Scientist: The standout residue at this site is the lysine in the phosphate-binding loop of our target, nucleoside-triphosphatase thep1 from Panpulmonata.

The target sequence is: MAHKPIILITGIPGVGKTTVMSKIHQDLLKQSITCSGFITEEVRNNGRRIGFDVVTFSGQRGQLARVSDASSGAPGARQKDIKVGQYSVNLISFEQTALITLKSPPQESQSGRCVYLVDEIGKMELFSQSFIQAVRKLMSHPNVTLVATIPVPKGRPIPFVEELRGKENSCLFEVIYCCGPNN

The starting nanobody is: QVQLQESGGGLVQAGGSLRLSCAASGNIYSIYAMGWYRQAPGKEREFVASITLFGSTDYADSVKGRFTISRDNAKNTVYLQMNSLKPEDTAVYYCAVRLPPGYSDDPEKKYWGQGTQVTVSS

A model of the two together, with the target as the first chain:
């Protein structure tokens, strides 16, 4: 059985991983290739970063994380005690927004290019076991191409990230800063 | 090594409009967000507006509803449409860029243009 590649994009912060992902998405649109998945975007209010959202490529938006102060007036929110730095993670909102974009395609399709773009498979998202299982299911699908950004290894390896890097059909691309006047 | 070039400043009467532009060149792949800050004489530089690579916007409360930020990714250019200008909008306006948020980066790190003067007369 031939599997489509798993494309992993890594690199130091500020090197341009998000820009590369944006260009891939735009090129797919130019070729009339639809894609599924999501990006993780910062949210700011009055110039201050207050959290992160998940934004799907169909334009749906859901909360991933907020600073505790930004959530103090939120109606009906049940805060789970999942924190990353100053942010409280809203797993329910993340899963409701993201998981529908990661549903596996029908197995019988022979003509489909099933492209999934995920920016990022990172610390906050990986608190969701449902997200991890959804990504594993996509990786086992013969017609799925997954393009994902992953964090640069820092200290202890993140087990699921190492699982991705270890797949036989995974390809790792490091975005590097081009320093020459000709590049 | 991103270079930023602002334009569009000038003198305008209260109630009038101006459109600022800022073009980025050089290592543009490192740009995630572009925006505008302003500094009036004797005051600290303050946030005006920003827009991310994916089009998400943020505005200072003092300019909401009057100013509109937009971005042309093909030209690596950000625009600030300033309507219903008031004398208190008088300042030097600076284009700024932010790098993609990272795990070890200062998320507030910015790179600045040289600034363009906006003067709103009463």
């Amino acid at each position: 059985m031939a599997h489509k590649p798993i494309i992993l994009i890594t690199g130091i912060p500020g090197v341009g991983k998000t820009t590369v992902m944006s260009k891939i998405h735009q090129d797919l649109l130019k070729q009339s290739i639809t894609c599924s998945g999501f990006i993780t975007e910062e949210v700011r209010n009055n110039g201050r970063r207050i959290g992160f959202d998940v934004v799907t490529f169909s334009g749906q938006r859901g909360q991933l994380a907020r600073v505790s102060d930004a959530s103090s007036g939120a109606p009906g929110a049940r805060q789970k005690d999942i924190k990353v730095g100053q942010y409280s993670v809203n797993l329910i909102s993340f899963e409701q927004t993201a998981l529908i974009t990661l549903k596996s395609p029908p197995q019988e399709s022979q003509s489909g290019r099933c492209v999934y773009l995920v920016d990022e498979i990172g610390k906050m998202e990986l608190f969701s076991q449902s997200f991890i299982q959804a990504v594993r299911k996509l990786m086992s699908h013969p017609n799925v191409t997954l393009v994902a950004t992953i964090p640069v290894p820092k200290g202890r390896p993140i087990p699921f990230v190492e699982e991705l890097r270890g797949k036989e059909n995974s390809c790792l691309f490091e975005v590097i800063y081009c320093c020459g006047p000709n590049n | 090594q991103v270079q930023l070039q602002e334009s569009g400043g000038g003198l305008v009467q209260a109630g009038g409009s101006l459109r600022l532009s800022c073009a980025a060149s050089g290592n543009i792949y490192s740009i995630y967000a572009m925006g505008w800050y302003r500094q009036a004489p004797g005051k600290e530089r303050e946030f005006v507006a920003s827009i991310t690579l994916f089009g998400s916007t943020d505005y200072a409360d003092s300019v909401k509803g009057r100013f509109t930020i937009s971005r042309d990714n093909a030209k690596n250019t950000v625009y600030l449409q300033m309507n219903s200008l008031k004398p208190e909008d008088t300042a030097v306006y600076y284009c700024a860029v932010r790098l993609p948020p990272g795990y070890s980066d200062d998320p507030e790190k910015k790179y600045w243009g040289q600034g363009t003067q906006v003067t709103v007369s009463s």

Where does it sit?

Colleague: Numbering each chain sequentially, with no antibody scheme, that lysine is the target's K17. The nanobody's CDR1 lies near target T19, CDR2 covers E41, and CDR3 reaches from P13 and G14 to E42, R44 and R49. Every structure and outcome here is a computed prediction, untested by experiment.

Scientist: What do the binder mutations P100D and S104D do in CDR3?

Colleague: Computed binding goes up, and this variant becomes the baseline. P100 only rests against target G14, whereas D100 hydrogen bonds to the backbone of V15, G16, K17 and T18. Such loops cradle phosphate with their backbone NH groups, so a carboxylate plausibly stands in for it. Position 104 goes from grazing the target to contacting V84, though near the like charge of E120. The mutations' separate shares are unknown.

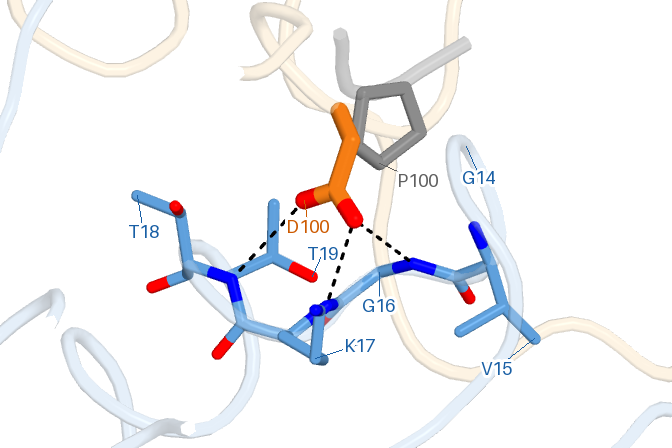
P100D beside target residues G14 to T19, with the old side chain gray, the new one orange and the target blue. Only one of the repeated predictions is pictured each time, with dashes for its possible hydrogen bonds; the text goes by what most predictions agree on, which may be fewer bonds.

Scientist: How about S30G in CDR1 with K110Y in CDR3?

Colleague: The predicted effect is positive, so both carry forward. K110 has no stable partner, while Y110 hydrogen bonds to target R44, and the binder's E108 gains a salt bridge with R49. Removing a positive charge near those arginines may help. G30 largely gives up the serine's contact with T19.

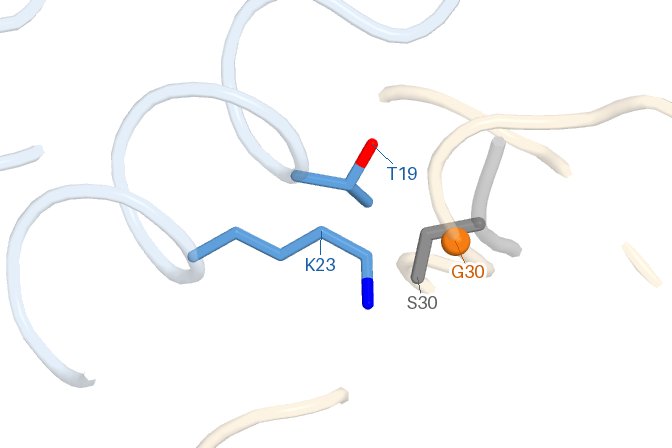
S30G with target T19 and K23.

Scientist: And Y29S, P101T and P107N?

Colleague: Predicted affinity rises, making this the baseline. Y29 lies against target V20 and V175; S29 instead hydrogen bonds to the V15 backbone and, through its own backbone, to K23. T101 keeps the proline's backbone bond to R49 but leaves T18 and E42, and neither residue at 107 has a lasting contact. Elsewhere, binder Y32 gains a bond to E41 and Y103 settles against F52, so the benefit may be partly indirect.

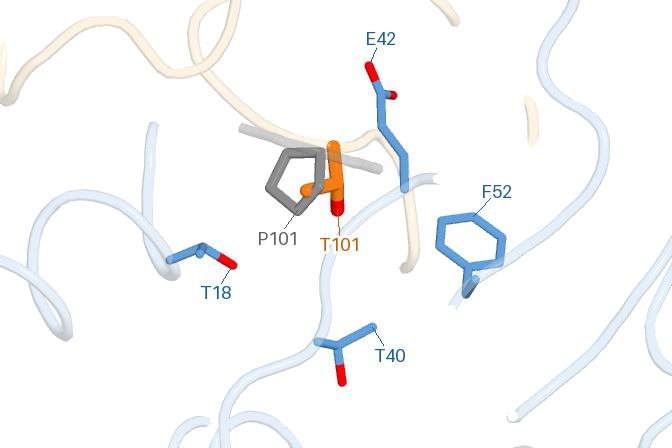
P101T with target T18, T40, E42 and F52.

Scientist: What comes of I28T with L99P?

Colleague: Computed binding is essentially unchanged, and the baseline stays. Neither residue at 28 engages the target. L99 touches Y177 and makes a backbone hydrogen bond to T19, and proline loses both. New bonds from binder D100 to T19 and T101 to R49 may compensate.

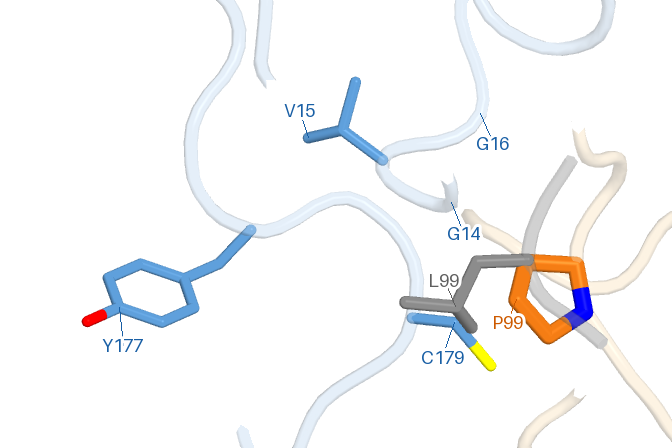
L99P with target G14, V15, G16 and Y177.

Scientist: Suppose we take S29W, G30N and D104K.

Colleague: The modelled interface deteriorates, so none is kept. In the baseline, D104 lies against target P13 and P151 and forms a salt bridge with K17. K104 pairs with E125 instead, among T40, F52, L64 and M124, and the pose shifts. W29 swaps the serine's hydrogen bonds for packing around V15 and V175, while N30 only brushes the surface. Losing the K17 pairing is one plausible cost.

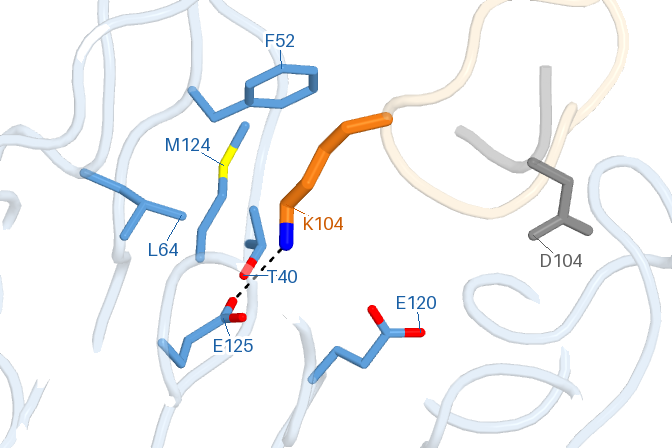
D104K with target F52, E120, M124 and E125, the earlier binder superimposed on the new pose.

Scientist: What about S29N, F54N and T101E?

Colleague: Predicted affinity falls sharply, and the baseline holds. F54, in CDR2, spreads its ring across target T18, S22, I39 and E41; the smaller, polar asparagine reaches only E41. N29 bonds to K23 but loses V15, and E101 loses the backbone bond to R49. The uncovered patch under position 54 is a likely contributor.

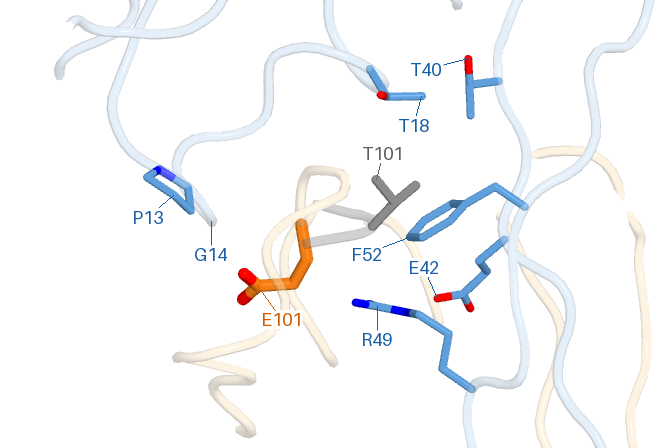
T101E with target P13, G14, E42 and R49.

Scientist: Does I28T with L53I change anything?

Colleague: The predicted effect is neutral, so we keep the baseline. Position 28 again has no steady partner, and isoleucine at 53 in CDR2 rests on target T19 just as leucine does. Either aliphatic shape seems to serve.

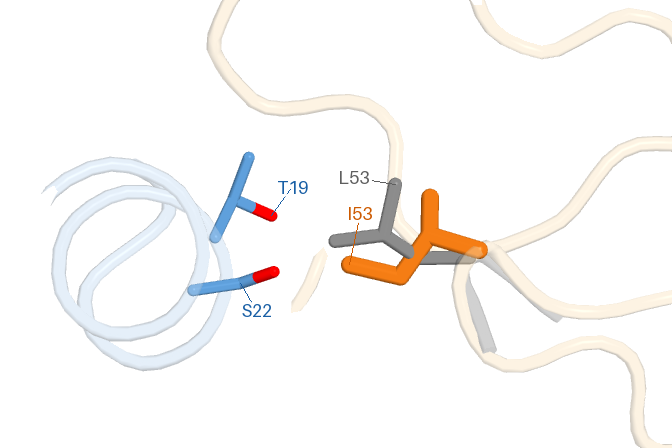
L53I with target T19 and S22.

Scientist: And R98L together with E108Y?

Colleague: That pair is predicted to diminish binding greatly, and it is dropped. In the baseline, R98 forms a salt bridge with target E42, and E108 with R44 and R49. The variant has no reliable pose, so its contacts can't be read, but neutral side chains cannot replace those charge pairs.

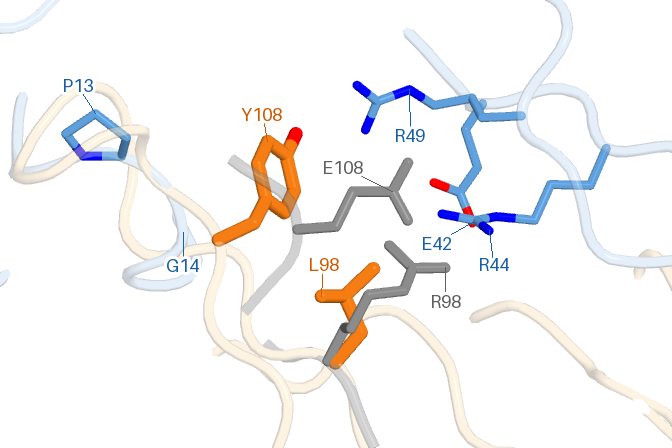
R98L and E108Y with target E42, R44 and R49, the variant superimposed on the earlier pose.

Scientist: How does Y32R with T52G fare?

Colleague: Computed binding goes down steeply, leaving the baseline in place. Y32 lies across target E41 and E42, hydrogen bonding to E41 and the E42 backbone, and binder T52 also bonds to E41. Both replacements make only glancing contact, and the pose moves. Arginine might seem a natural partner for glutamates, yet it forms no salt bridge here.

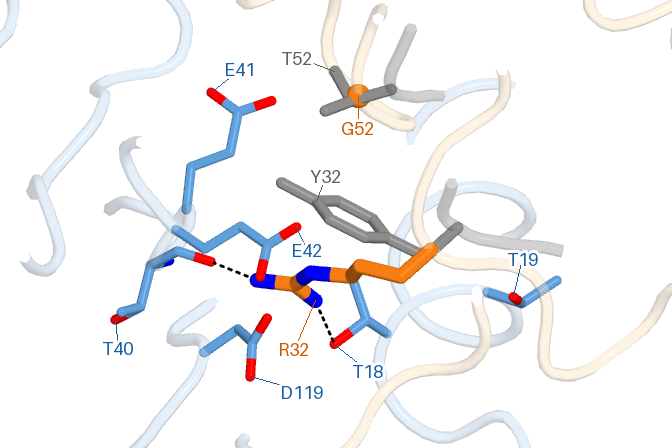
Y32R and T52G with target T18, T40, E41 and E42.

Scientist: What happens with L99R and D100P?

Colleague: The predicted effect is negative, so both are discarded. R99 still touches target Y177 and adds G14, but loses the backbone bond to T19. The restored proline makes a backbone bond with G14, yet lacks the aspartate's bonds to G16, K17 and T18. That fits a loop that prefers an anion, though the arginine may share the blame.

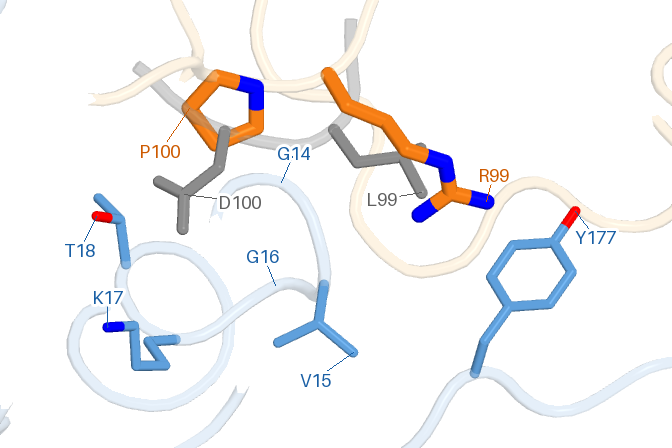
L99R and D100P with target G14 to T18 and Y177.

Scientist: What is the result for Y32L with D106S?

Colleague: Predicted affinity falls, and the baseline stands. Leucine still touches target E42 but has no hydroxyl for hydrogen bonding, and it loses E41. Serine at 106 gives up the aspartate's salt bridge with R49. The pose shifts, and either loss could be responsible.

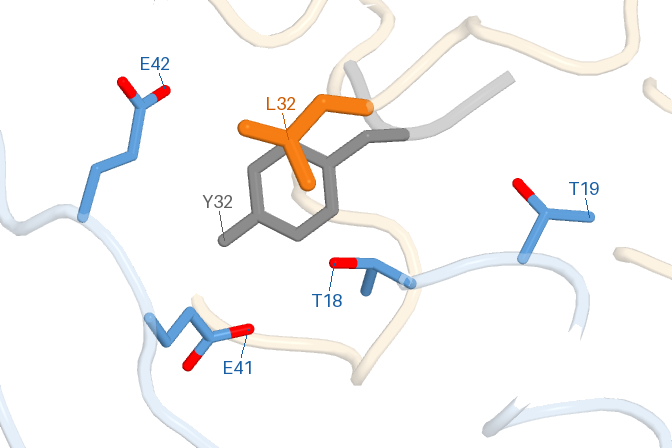
Y32L with target T18, T19, E41 and E42.

Scientist: And E108R with Y110W?

Colleague: The modelled interface deteriorates badly, so neither is adopted. The salt bridges from E108 to target R44 and R49 vanish, as does the bond from Y110 to R44, and neither new residue finds a partner. An arginine facing arginines is probably repelled. Binder D105 picks up R44, apparently without making up the loss.

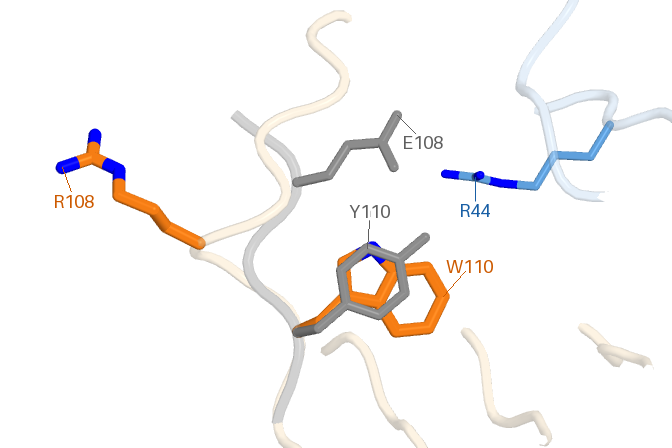
E108R and Y110W with target R44, the earlier binder superimposed on the new pose.

Scientist: What do Y32N and Y110H give?

Colleague: Computed binding goes down, and the baseline is retained. N32 only skims target E42, H110 loses the bond to R44, and the pose shifts. Both side chains can hydrogen bond, but they are shorter than tyrosine, which suggests that reach matters as well as polarity.

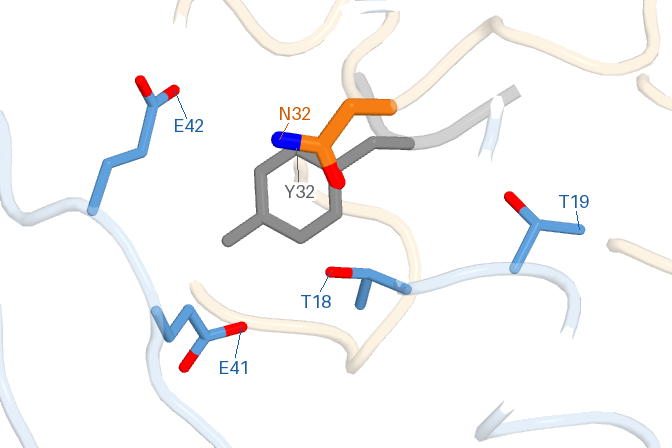
Y32N with target T18, T19, E41 and E42.

Scientist: How about F54A and T101W?

Colleague: They are predicted to diminish binding severely and are not carried forward. Alanine vacates the phenylalanine's patch on target T18, S22 and I39, scarcely reaching E41. W101 loses the R49 bond but packs against T40, E42 and F52 and makes a backbone bond with G14. New contacts thus don't guarantee a gain. Both variants lacking F54 fare poorly, although both also alter T101.

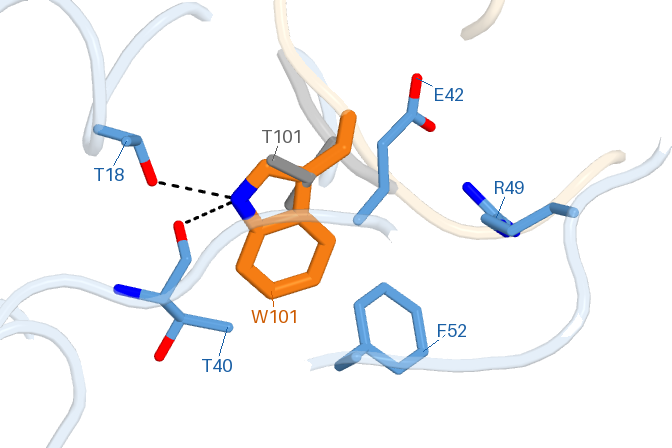
T101W with target T40, E42, R49 and F52.

Scientist: What of Y32L, L99Y and G102A?

Colleague: Predicted affinity falls a long way, so the baseline remains. L32 again keeps only its contact with target E42, and Y99 merely grazes G14 and Y177. A102 gains P13 and a backbone bond to R49, where glycine hardly engages, but the pose shifts and binder D100 loses its bond to G16. Every replacement of Y32 comes with a shifted pose, hinting that it helps seat the nanobody.

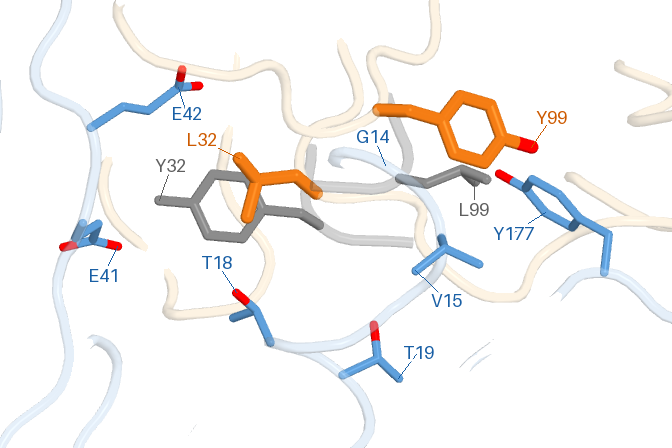
Y32L and L99Y with target G14, T19, E41, E42 and Y177.

Scientist: And L53Y, L99R and Y103N?

Colleague: The predicted effect is negative, and these are set aside. Y103 packs against target F52, E120 and M124 and hydrogen bonds to E125 and the M124 backbone. Asparagine keeps much of that but loses E120 and the backbone bond. Y53 adds S22 to its T19 contact, while R99 again trades the T19 bond for contact with G14. The contacts don't single out a cause.

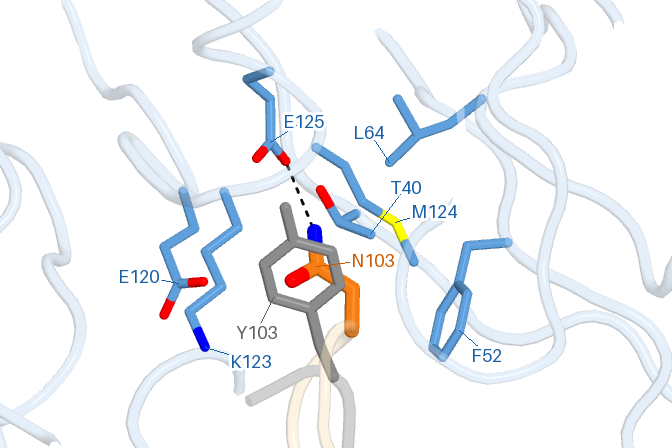
Y103N with target F52, E120, M124 and E125.

Scientist: Which design comes out best overall?

Colleague: The one carrying Y29S, S30G, P100D, P101T, S104D, P107N and K110Y. Its predicted binding is far better than the starting design's, and its interface is modelled with confidence.

Its sequence is: QVQLQESGGGLVQAGGSLRLSCAASGNISGIYAMGWYRQAPGKEREFVASITLFGSTDYADSVKGRFTISRDNAKNTVYLQMNSLKPEDTAVYYCAVRLDTGYDDDNEKYYWGQGTQVTVSS

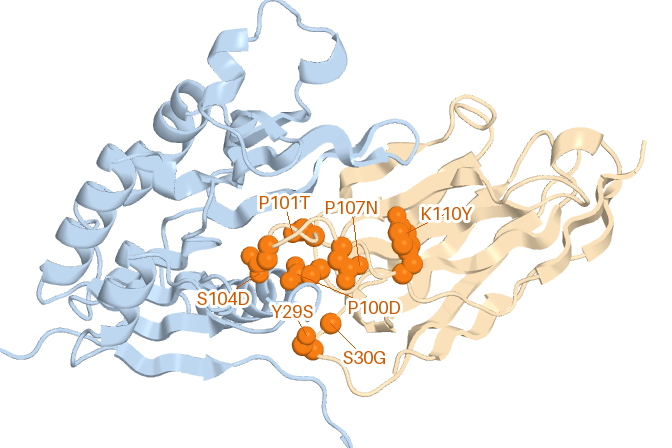
The final complex, with the target pale blue, the binder pale orange and side chains that differ from the start as orange spheres.

Scientist: So what does this target want from a binder?

Colleague: With the caveat that no mutation is tested alone, the predictions favor carboxylates at the phosphate-binding loop: binder D100 against its backbone and D104 beside target K17. They favor acidic residues at 106 and 108 facing R49 and R44, a tyrosine at 110 reaching R44, and an arginine at 98 paired with E42.

They also favor aromatic rings in specific places: binder Y32 across target E41 and E42, F54 over T18, S22 and I39, and Y103 against F52 and M124. Small hydroxyl side chains suit binder positions 52 and 56, which bond to E41, and 29, which bonds to the V15 backbone. Position 28 tolerates threonine, and 53 isoleucine.

The predictions argue against reversing the charge at 104 or 108, removing the charges at 98, 100 or 108, shrinking F54, and replacing Y32, even with a residue whose charge looks complementary.